# A nanobody against a staphylococcal MAP domain

Let's begin with a lysine. It sits on a strand of our target, a MAP domain-containing protein from Staphylococcus, and our starting nanobody meets it with a salt bridge, a hydrogen bond and hydrophobic packing all at once.

Here is the target: MVTKVTIPVYLNGHPELLSHHFKFNHANRITFEDLNQKLKSTLANDQGVQQYDIDRAERINYIVYFKDGTKQLINLKAKVKNWKVFKATDIKKIDMDLKF

And here is the starting binder: QVQLVESGGGLAKPGGSLRLSCVATGTGYSENIMGWYRQAPGKDRELVAEINFFRMTYYADSVKGRFTISRDDAKNAVYLQMSDLKSEDTAVYYCNIQQFDSGEDISRVRDYWGQGTRVTVSS

Co-folded model of the target and the binder:
Amino acid sequence: MVTKVTIPVYLNGHPELLSHHFKFNHANRITFEDLNQKLKSTLANDQGVQQYDIDRAERINYIVYFKDGTKQLINLKAKVKNWKVFKATDIKKIDMDLKF
Amino acid sequence: QVQLVESGGGLAKPGGSLRLSCVATGTGYSENIMGWYRQAPGKDRELVAEINFFRMTYYADSVKGRFTISRDDAKNAVYLQMSDLKSEDTAVYYCNIQQFDSGEDISRVRDYWGQGTRVTVSS
């Protein structure tokens, strides 16, 4: 399944936009660790962000807004335990805050 | 103990303006999403606008271009500037804060709600 999500990124105090396609295993069972790895890969290949060393970011967080109204703040570099399992189609939007 | 105090509601004529304010006490954390919801008689509560701690915003389609949300983290406050008011905007407006826990890699969210402030728009 391919889900396209446009992700506004606040980069060093300036808004940016990413187009992002998620492709996850058919089970529709993804975790925040899966999402973190996907977002890292997308950022590493983004022309506006690839000039920065993601591993040395001062701040690299995102908020996932789910369609049911729940929200989660996640550190993109974290190894996350006790994960919620969800579908890519459960995501309403993602707001990302990056500072290098 | 977190308390939200709304103010700024009242009567307005169509085309008029009001500014809602909401000040939170009992929390020092700015890592949150602040928002305004409204509930008209006989309808479900609906999200009007929200703003996260790095200033990204969302507006309901019905208020885009007319309402502006802003926040002041030094005062722990959120504001809704309402312009070009319409009778459809008549509702009780509720302040909401969705607070993320500080220092966590995955933050739990705690909801806090105000008691509401009434906005009436009539000709």
């Amino acid at each position: 399944m391919v889900t396209k999500v446009t992700i506004p990124v606040y980069l060093n105090g300036h808004p940016e936009l990413l187009s992002h396609h998620f492709k996850f295993n058919h089970a529709n069972r993804i975790t925040f660790e899966d999402l973190n790895q996907k977002l890292k890969s997308t950022l590493a290949n983004d022309q506006g962000v690839q000039q920065y060393d993601i591993d040395r970011a001062e701040r690299i967080n995102y908020i996932v807004y789910f369609k049911d109204g729940t929200k989660q703040l996640i550190n993109l570099k974290a190894k996350v335990k006790n994960w919620k399992v969800f579908k890519a189609t459960d995501i309403k939007k993602i707001d990302m805050d990056l500072k290098f | 103990q977190v308390q939200l105090v709304e103010s700024g509601g009242g009567l307005a004529k169509p085309g008029g303006s009001l500014r809602l304010s909401c000040v939170a006490t009992g929390t020092g954390y700015s890592e949150n999403i602040m928002g305004w919801y409204r509930q008209a008689p006989g309808k479900d509560r609906e999200l009007v606008a929200e703003i996260n701690f790095f200033r990204m915003t969302y507006y309901a389609d019905s208020v885009k271009g007319r309402f502006t949300i802003s926040r002041d983290d030094a005062k722990n406050a959120v504001y809704l500037q309402m312009s070009d008011l319409k009778s459809e905007d008549t509702a009780v407006y509720y302040c909401n804060i969705q607070q993320f826990d500080s220092g966590e890699d995955i933050s739990r969210v705690r909801d806090y709600w105000g008691q509401g402030t009434r906005v009436t728009v009539s000709s």

Every structure and change in binding we discuss is computed, not measured. Numbering is sequential along each chain, with no antibody scheme.

That lysine is target K71, surrounded by binder I33, E50, Q98 and V109. Nearby, the binder's F53, F54 and F100 gather around target I63, while its CDR3 backbone hydrogen-bonds to target L73 and N75. Each mutant is built from, and compared with, the best design so far, which we call the reference.

## E31->L/F54->Y/F100->H/D105->E

Binder F54 in CDR2 and F100 in CDR3 both rest against target I63. Binder E31 grazes target L73, and D105 shares a backbone hydrogen bond with target N75. Together, these replacements are predicted to be very harmful, and no reliable pose emerges. Making both rings more polar may suit this hydrophobic patch poorly.

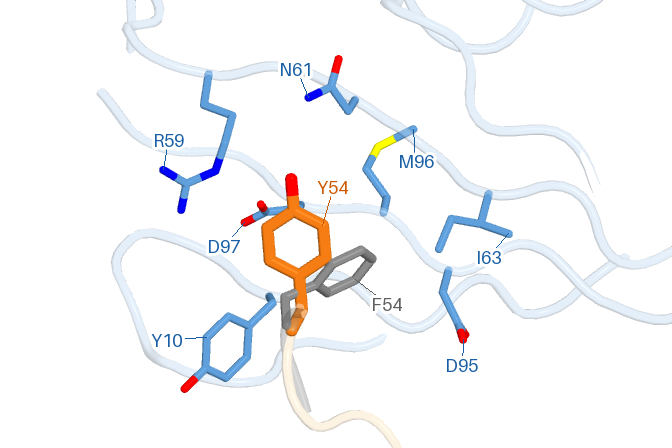
F54->Y, with the old side chain in gray, the new in orange, and target residues including Y10, I63 and D95 in blue. Dashes in these pictures mark polar contacts in a single prediction; some don't hold up in repeat predictions, and the text doesn't count them.

## F54->V/S107->D/V109->E

Binder F54 spans target Y10, I63 and D95 through D97. Binder S107 pairs with the backbone of target L73, and V109 leans on target K71. The modelled interaction gets much weaker. We have no trustworthy contacts to inspect, but valine probably cannot cover the ring's surface.

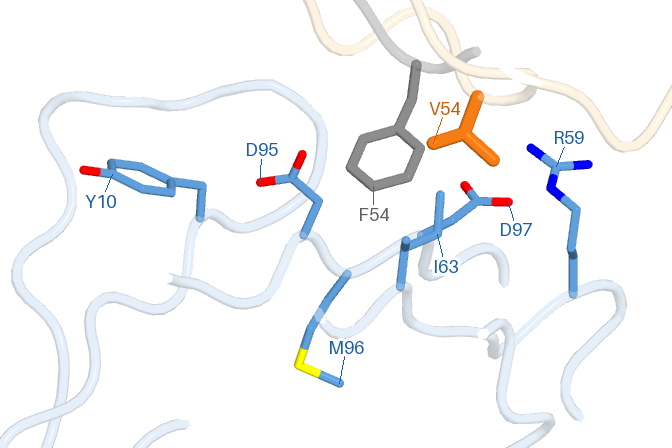
F54->V beside target Y10, I63 and D95 through D97.

## E50->M/N52->Q

In CDR2, E50 makes the salt bridge to target K71, and N52 hydrogen-bonds to target Y65 and D95. This pair is predicted to do great harm, leaving the binder's placement uncertain. Methionine removes a charge, and the longer glutamine may overshoot its partners.

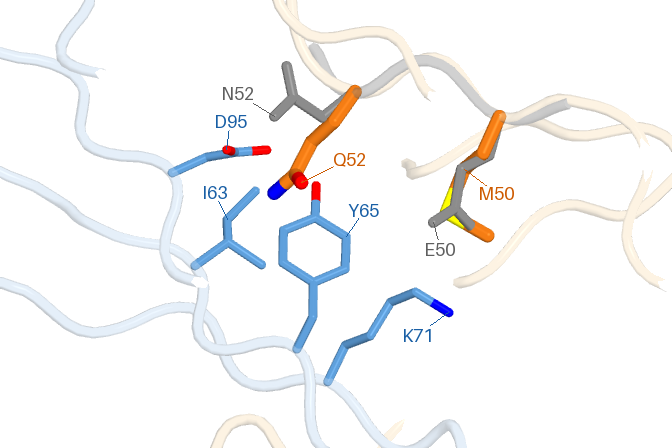
E50->M/N52->Q with target I63, Y65, K71 and D95.

## I33->Y/F53->L/D105->L/S107->K

Binder I33 and F53 both touch target I63, while D105 and S107 supply CDR3's backbone hydrogen bonds. We get a far weaker modelled interaction and no settled pose. Tyrosine might crowd position 33, though changes in all three loops prevent a clean diagnosis.

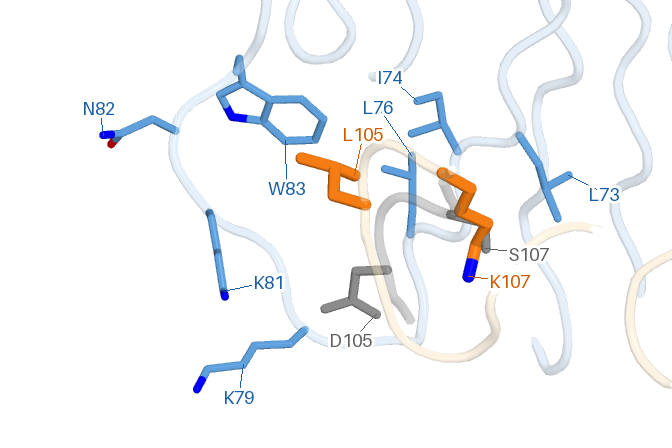
D105->L/S107->K near target L73, K79, K81 and W83.

## E31->I/E50->D/V109->T

Binder E31 skims target L73, while binder E50 and V109 both engage target K71. The mutant is predicted to be very harmful, with no dependable arrangement of the chains. Aspartate keeps the charge at position 50 but shortens its reach, which could matter.

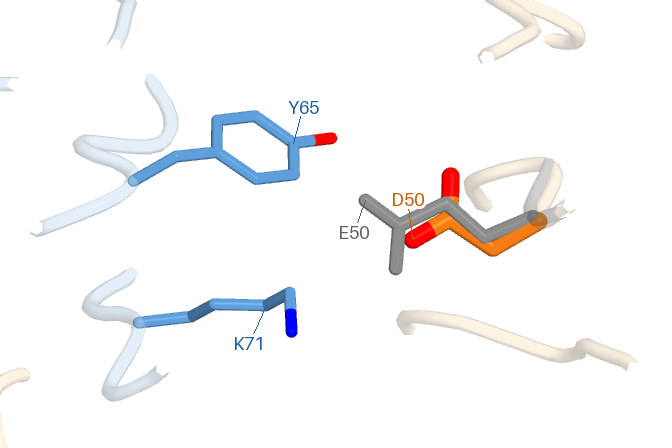
E50->D beside target Y65 and K71.

## I33->V/D101->I/S107->Q

In CDR1, I33 touches target I63, Y65 and K71. In CDR3, D101 has no regular partner, and S107 bonds to the backbone of target L73. The modelled interaction gets stronger, and all three replacements enter the reference.

Binder V33 keeps target Y65 and K71 but releases I63. Binder Q107 makes a backbone hydrogen bond to target Q72 and lies against L73, while binder D105 loses target N75 and A78. CDR3 may be settling differently, but we cannot credit any one replacement.

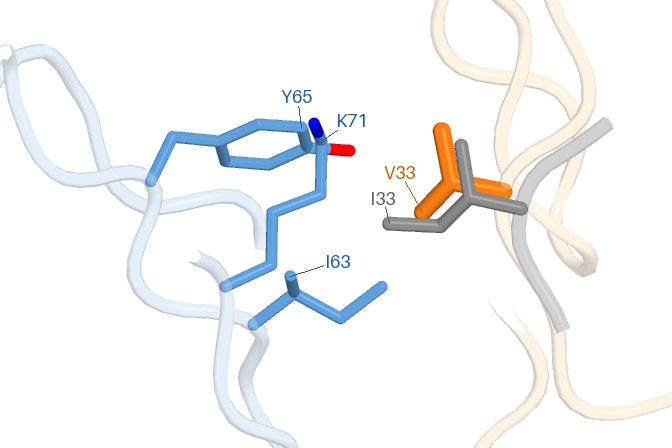
I33->V with target I63, Y65 and K71.

## F54->Y/Q98->W

Binder F54 covers the patch around target M96, and Q98 hydrogen-bonds to target K71. Enlarging both is predicted to be very harmful, and the pose becomes unreliable. Either the added hydroxyl or the bulky indole could be hard to accommodate.

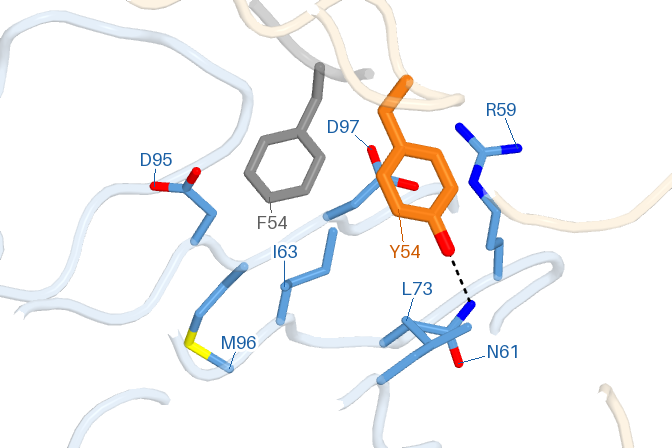
F54->Y among target N61, I63 and D95 through D97.

## N52->L/R55->W/F100->V/I106->L

Binder N52 bonds to target Y65 and D95, while R55 in the same loop lacks a steady contact. Binder F100 covers target I63 and K71 through L73, and I106 touches target W83. The modelled interaction weakens sharply, with no clear docking. Leucine cannot make asparagine's side-chain hydrogen bonds, and valine is much smaller than phenylalanine, so both are plausible causes.

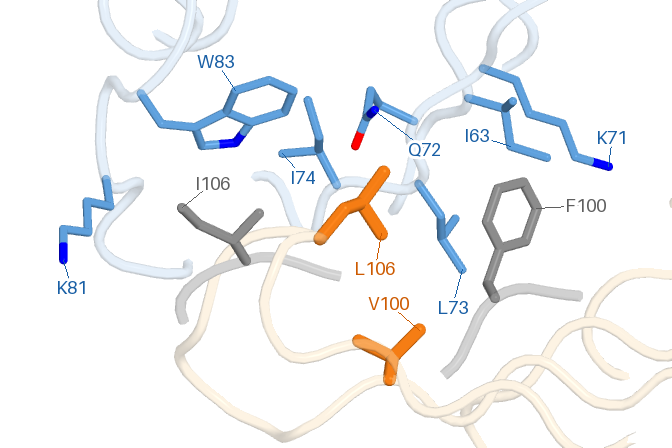
F100->V/I106->L near target I63, K71, L73 and W83.

## F53->P/F54->P/I106->F

Binder F53 and F54 share target I63, and I106 rests on target W83. The predicted harm is large, and we cannot place the binder with confidence. Consecutive prolines remove both aromatic rings and probably distort CDR2 as well.

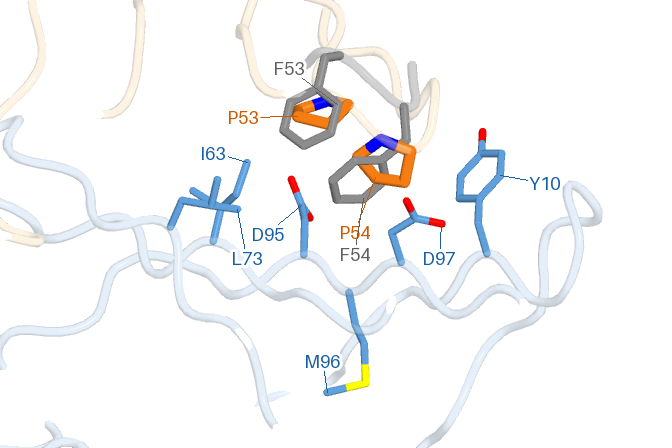
F53->P/F54->P with target Y10, I63, L73 and M96.

## F100->Y/I106->V

Within CDR3, F100 lies along target K71 through L73, and I106 meets target W83. One gains a hydroxyl and the other loses a carbon. The modelled interaction becomes much weaker, without a credible pose. Perhaps the hydroxyl finds neither room nor a partner, although the valine may contribute.

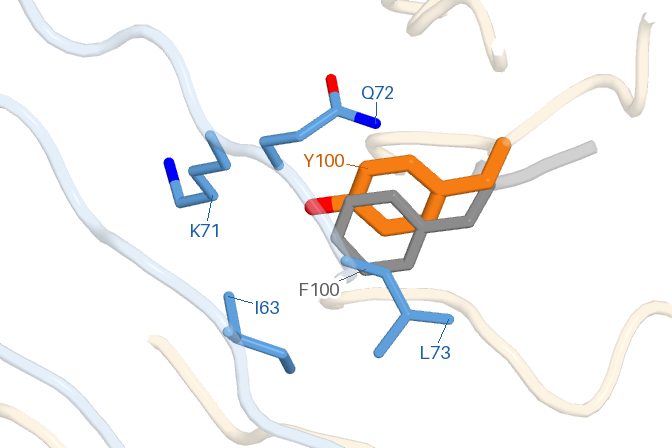
F100->Y against target I63, K71, Q72 and L73.

## V33->I/E50->R/F54->S/Y58->R

Binder V33 and E50 both contact target Y65 and K71. Binder F54 covers target M96 and its neighbours, and Y58 brushes target K92 and K93. This set is predicted to be very harmful, leaving the contacts unresolved. Arginines near lysines probably bring repulsion, and serine offers little packing.

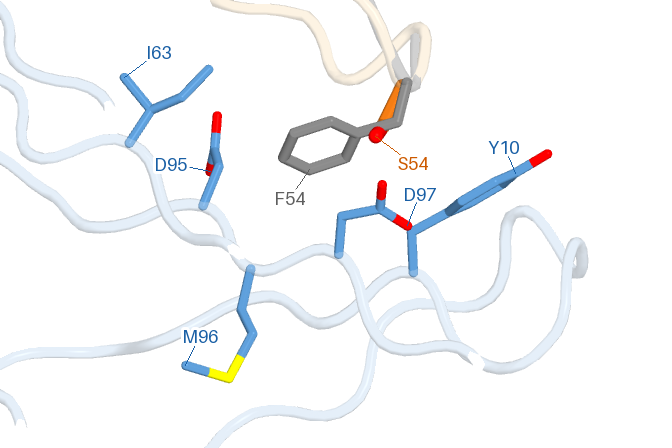
F54->S beside target Y10, I63 and D95 through D97.

## E50->D/F53->L/F100->L

Binder E50 pairs with target K71, while binder F53 and F100 both press on target I63 and L73. The modelled interaction is far weaker, and no convincing complex results. Preserving charge and hydrophobicity appears insufficient when length and shape change.

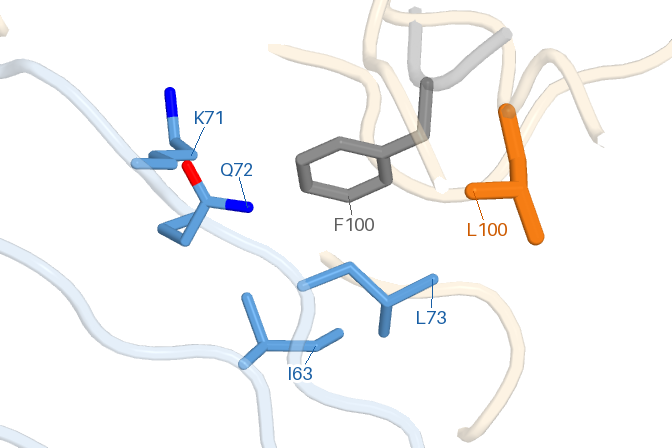
F100->L with target I63, K71, Q72 and L73.

## V33->Q/T57->Y/Y58->Q/Q98->S

Binder V33 and Q98 sit against target K71, while binder T57 and Y58 just reach target K93. These replacements are predicted to do considerable harm, and the geometry is uncertain. A polar residue at 33 and a short one at 98 may leave target K71 poorly enclosed.

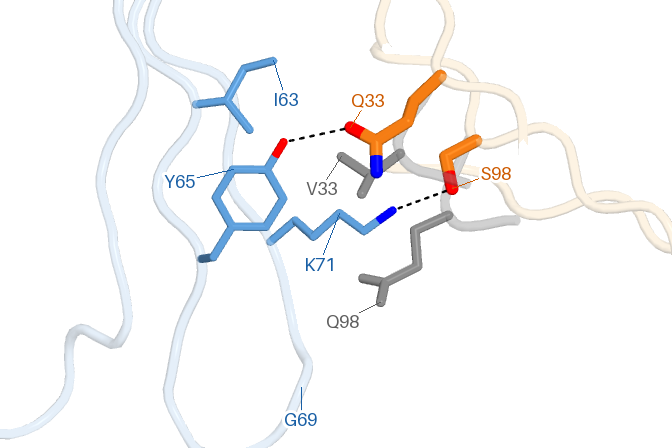
V33->Q/Q98->S near target I63, Y65, G69 and K71.

## E31->L/Q98->R/F100->V/I106->T

Binder Q98 and F100 contact target K71, E31 grazes target L73, and I106 touches target W83. The modelled interaction gets much weaker, with no pose we can trust. Likely liabilities are a positive charge beside the lysine and the missing ring at 100.

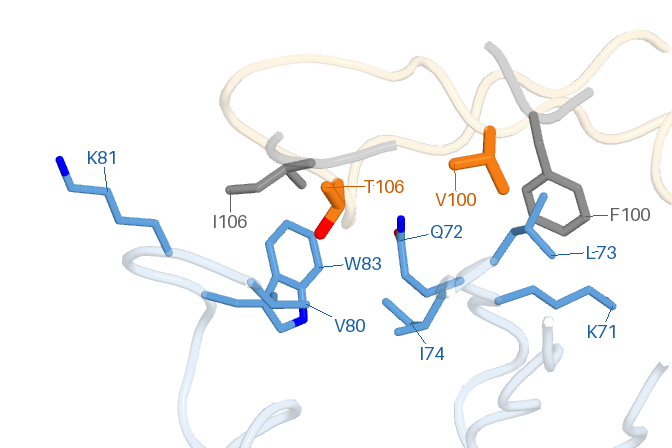
F100->V/I106->T with target K71, L73, V80 and W83.

## E50->G/I106->Y/Q107->R

Binder E50 engages target Y65 and K71, I106 meets target W83, and Q107 contacts target Q72 and L73. The combination is predicted to be very harmful and yields no firm placement. Removing an acid and adding a base may be unfavorable against this lysine-rich face.

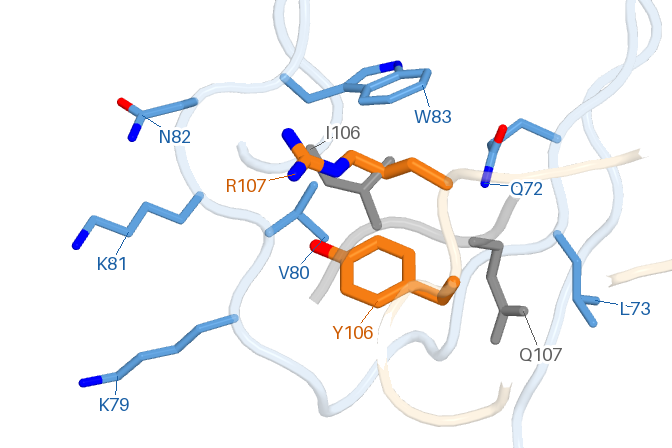
I106->Y/Q107->R near target Q72, L73, K81 and W83.

## Y58->H/Q98->F/E104->G/V109->T

Binder Y58 brushes target K92 and K93, and Q98 hydrogen-bonds to target K71. Binder E104 has no steady partner, and V109 now only skims target K71 and Q72. This mutant is predicted to be helpful, so we carry all four replacements forward.

Binder H58 settles against target K93, and F98 against target T70 and K71. Binder G104 and T109 remain about as detached as their predecessors. Notice that binder E50 loses its salt bridge to target K71. Packing along the lysines' hydrocarbon stems may outweigh the lost polar bonds, though no replacement is tested alone.

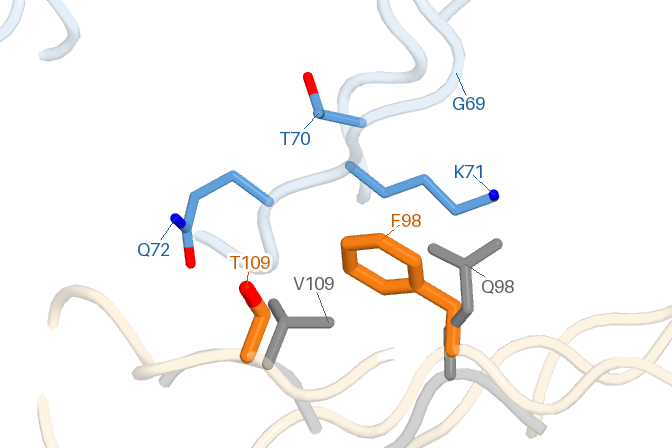
Q98->F/V109->T beside target G69, T70, K71 and Q72.

## R55->T/F98->R/F100->Y

Binder R55 lightly touches target Y10, while binder F98 and F100 line the target strand from T70 to L73. The modelled interaction gets far weaker, and its pose is in doubt. Arginine at 98 and tyrosine at 100 each appear in an earlier setback, suggesting that this strand prefers plain nonpolar rings.

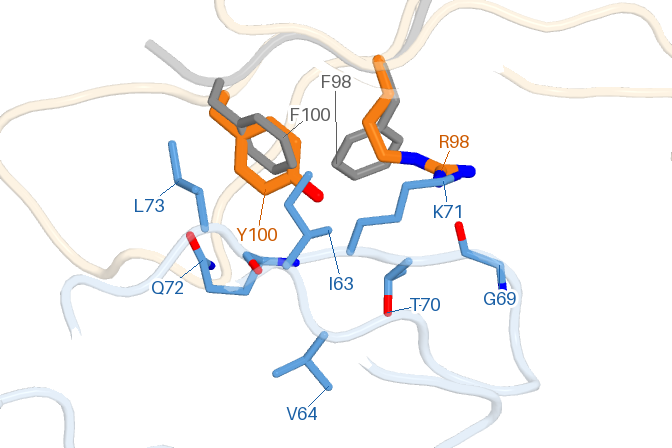
F98->R/F100->Y with target I63 and T70 through L73.

## Q99->E/G103->S

Neither Q99 nor G103, both in CDR3, has a lasting contact with the target. The modelled interaction gets stronger, and this mutant becomes the reference. The new residues also lack steady partners, so direct contacts do not explain the gain. Loop shape or overall charge might be involved.

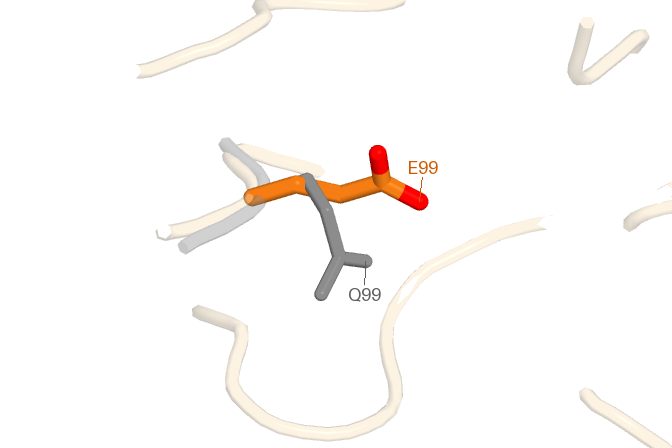
Q99->E, with no target residue near enough to be drawn.

## What this target wants from a binder

That reference is our best design overall, with a modelled interaction far stronger than at the start. It carries I33->V/Y58->H/Q98->F/Q99->E/D101->I/G103->S/E104->G/S107->Q/V109->T.

Here is its sequence: QVQLVESGGGLAKPGGSLRLSCVATGTGYSENVMGWYRQAPGKDRELVAEINFFRMTHYADSVKGRFTISRDDAKNAVYLQMSDLKSEDTAVYYCNIFEFISSGDIQRTRDYWGQGTRVTVSS

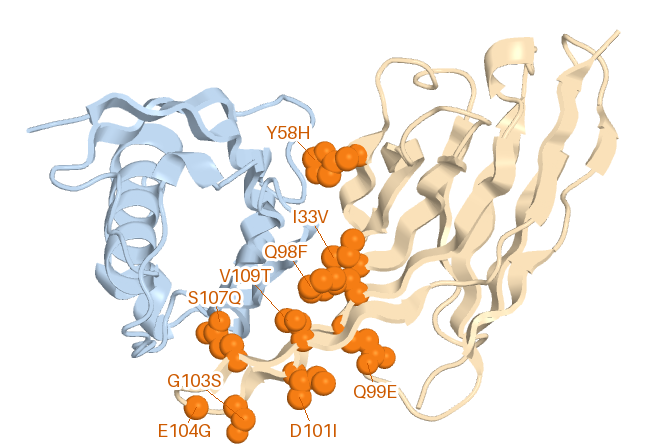
The whole final complex, with the target pale blue, the binder pale orange, and side chains that differ from the start as orange spheres.

This interface is confidently predicted, but every mutant combines replacements, so our lessons about single positions remain inferences.

The predictions favor an aromatic core of phenylalanines: binder F53 and F100 over target I63 and L73, binder F54 over target I63 and D95 through D97, and binder F98 along target T70 and K71. A compact hydrophobic residue at binder position 33 fits beside target Y65 and K71.

Around that core, they favor polar groups with suitable reach. Binder N52 hydrogen-bonds to target Y65 and D95, and binder H58 to target K93 and D95. Binder E50 rests on target Y65 and now forms its salt bridge with target K93, so the glutamate keeps a role with a different partner. The stretch of CDR3 beyond F100 appears more adaptable, accepting several replacements and giving up its original backbone pairing.

Finally, the predictions argue against shrinking the rings at binder positions 53, 54 and 100, adding hydroxyls at 54 or 100, or putting prolines at 53 and 54. They favor leaving binder E50 and N52 alone, avoiding bulky or polar residues at 33, and keeping new positive charges away from the target's lysines.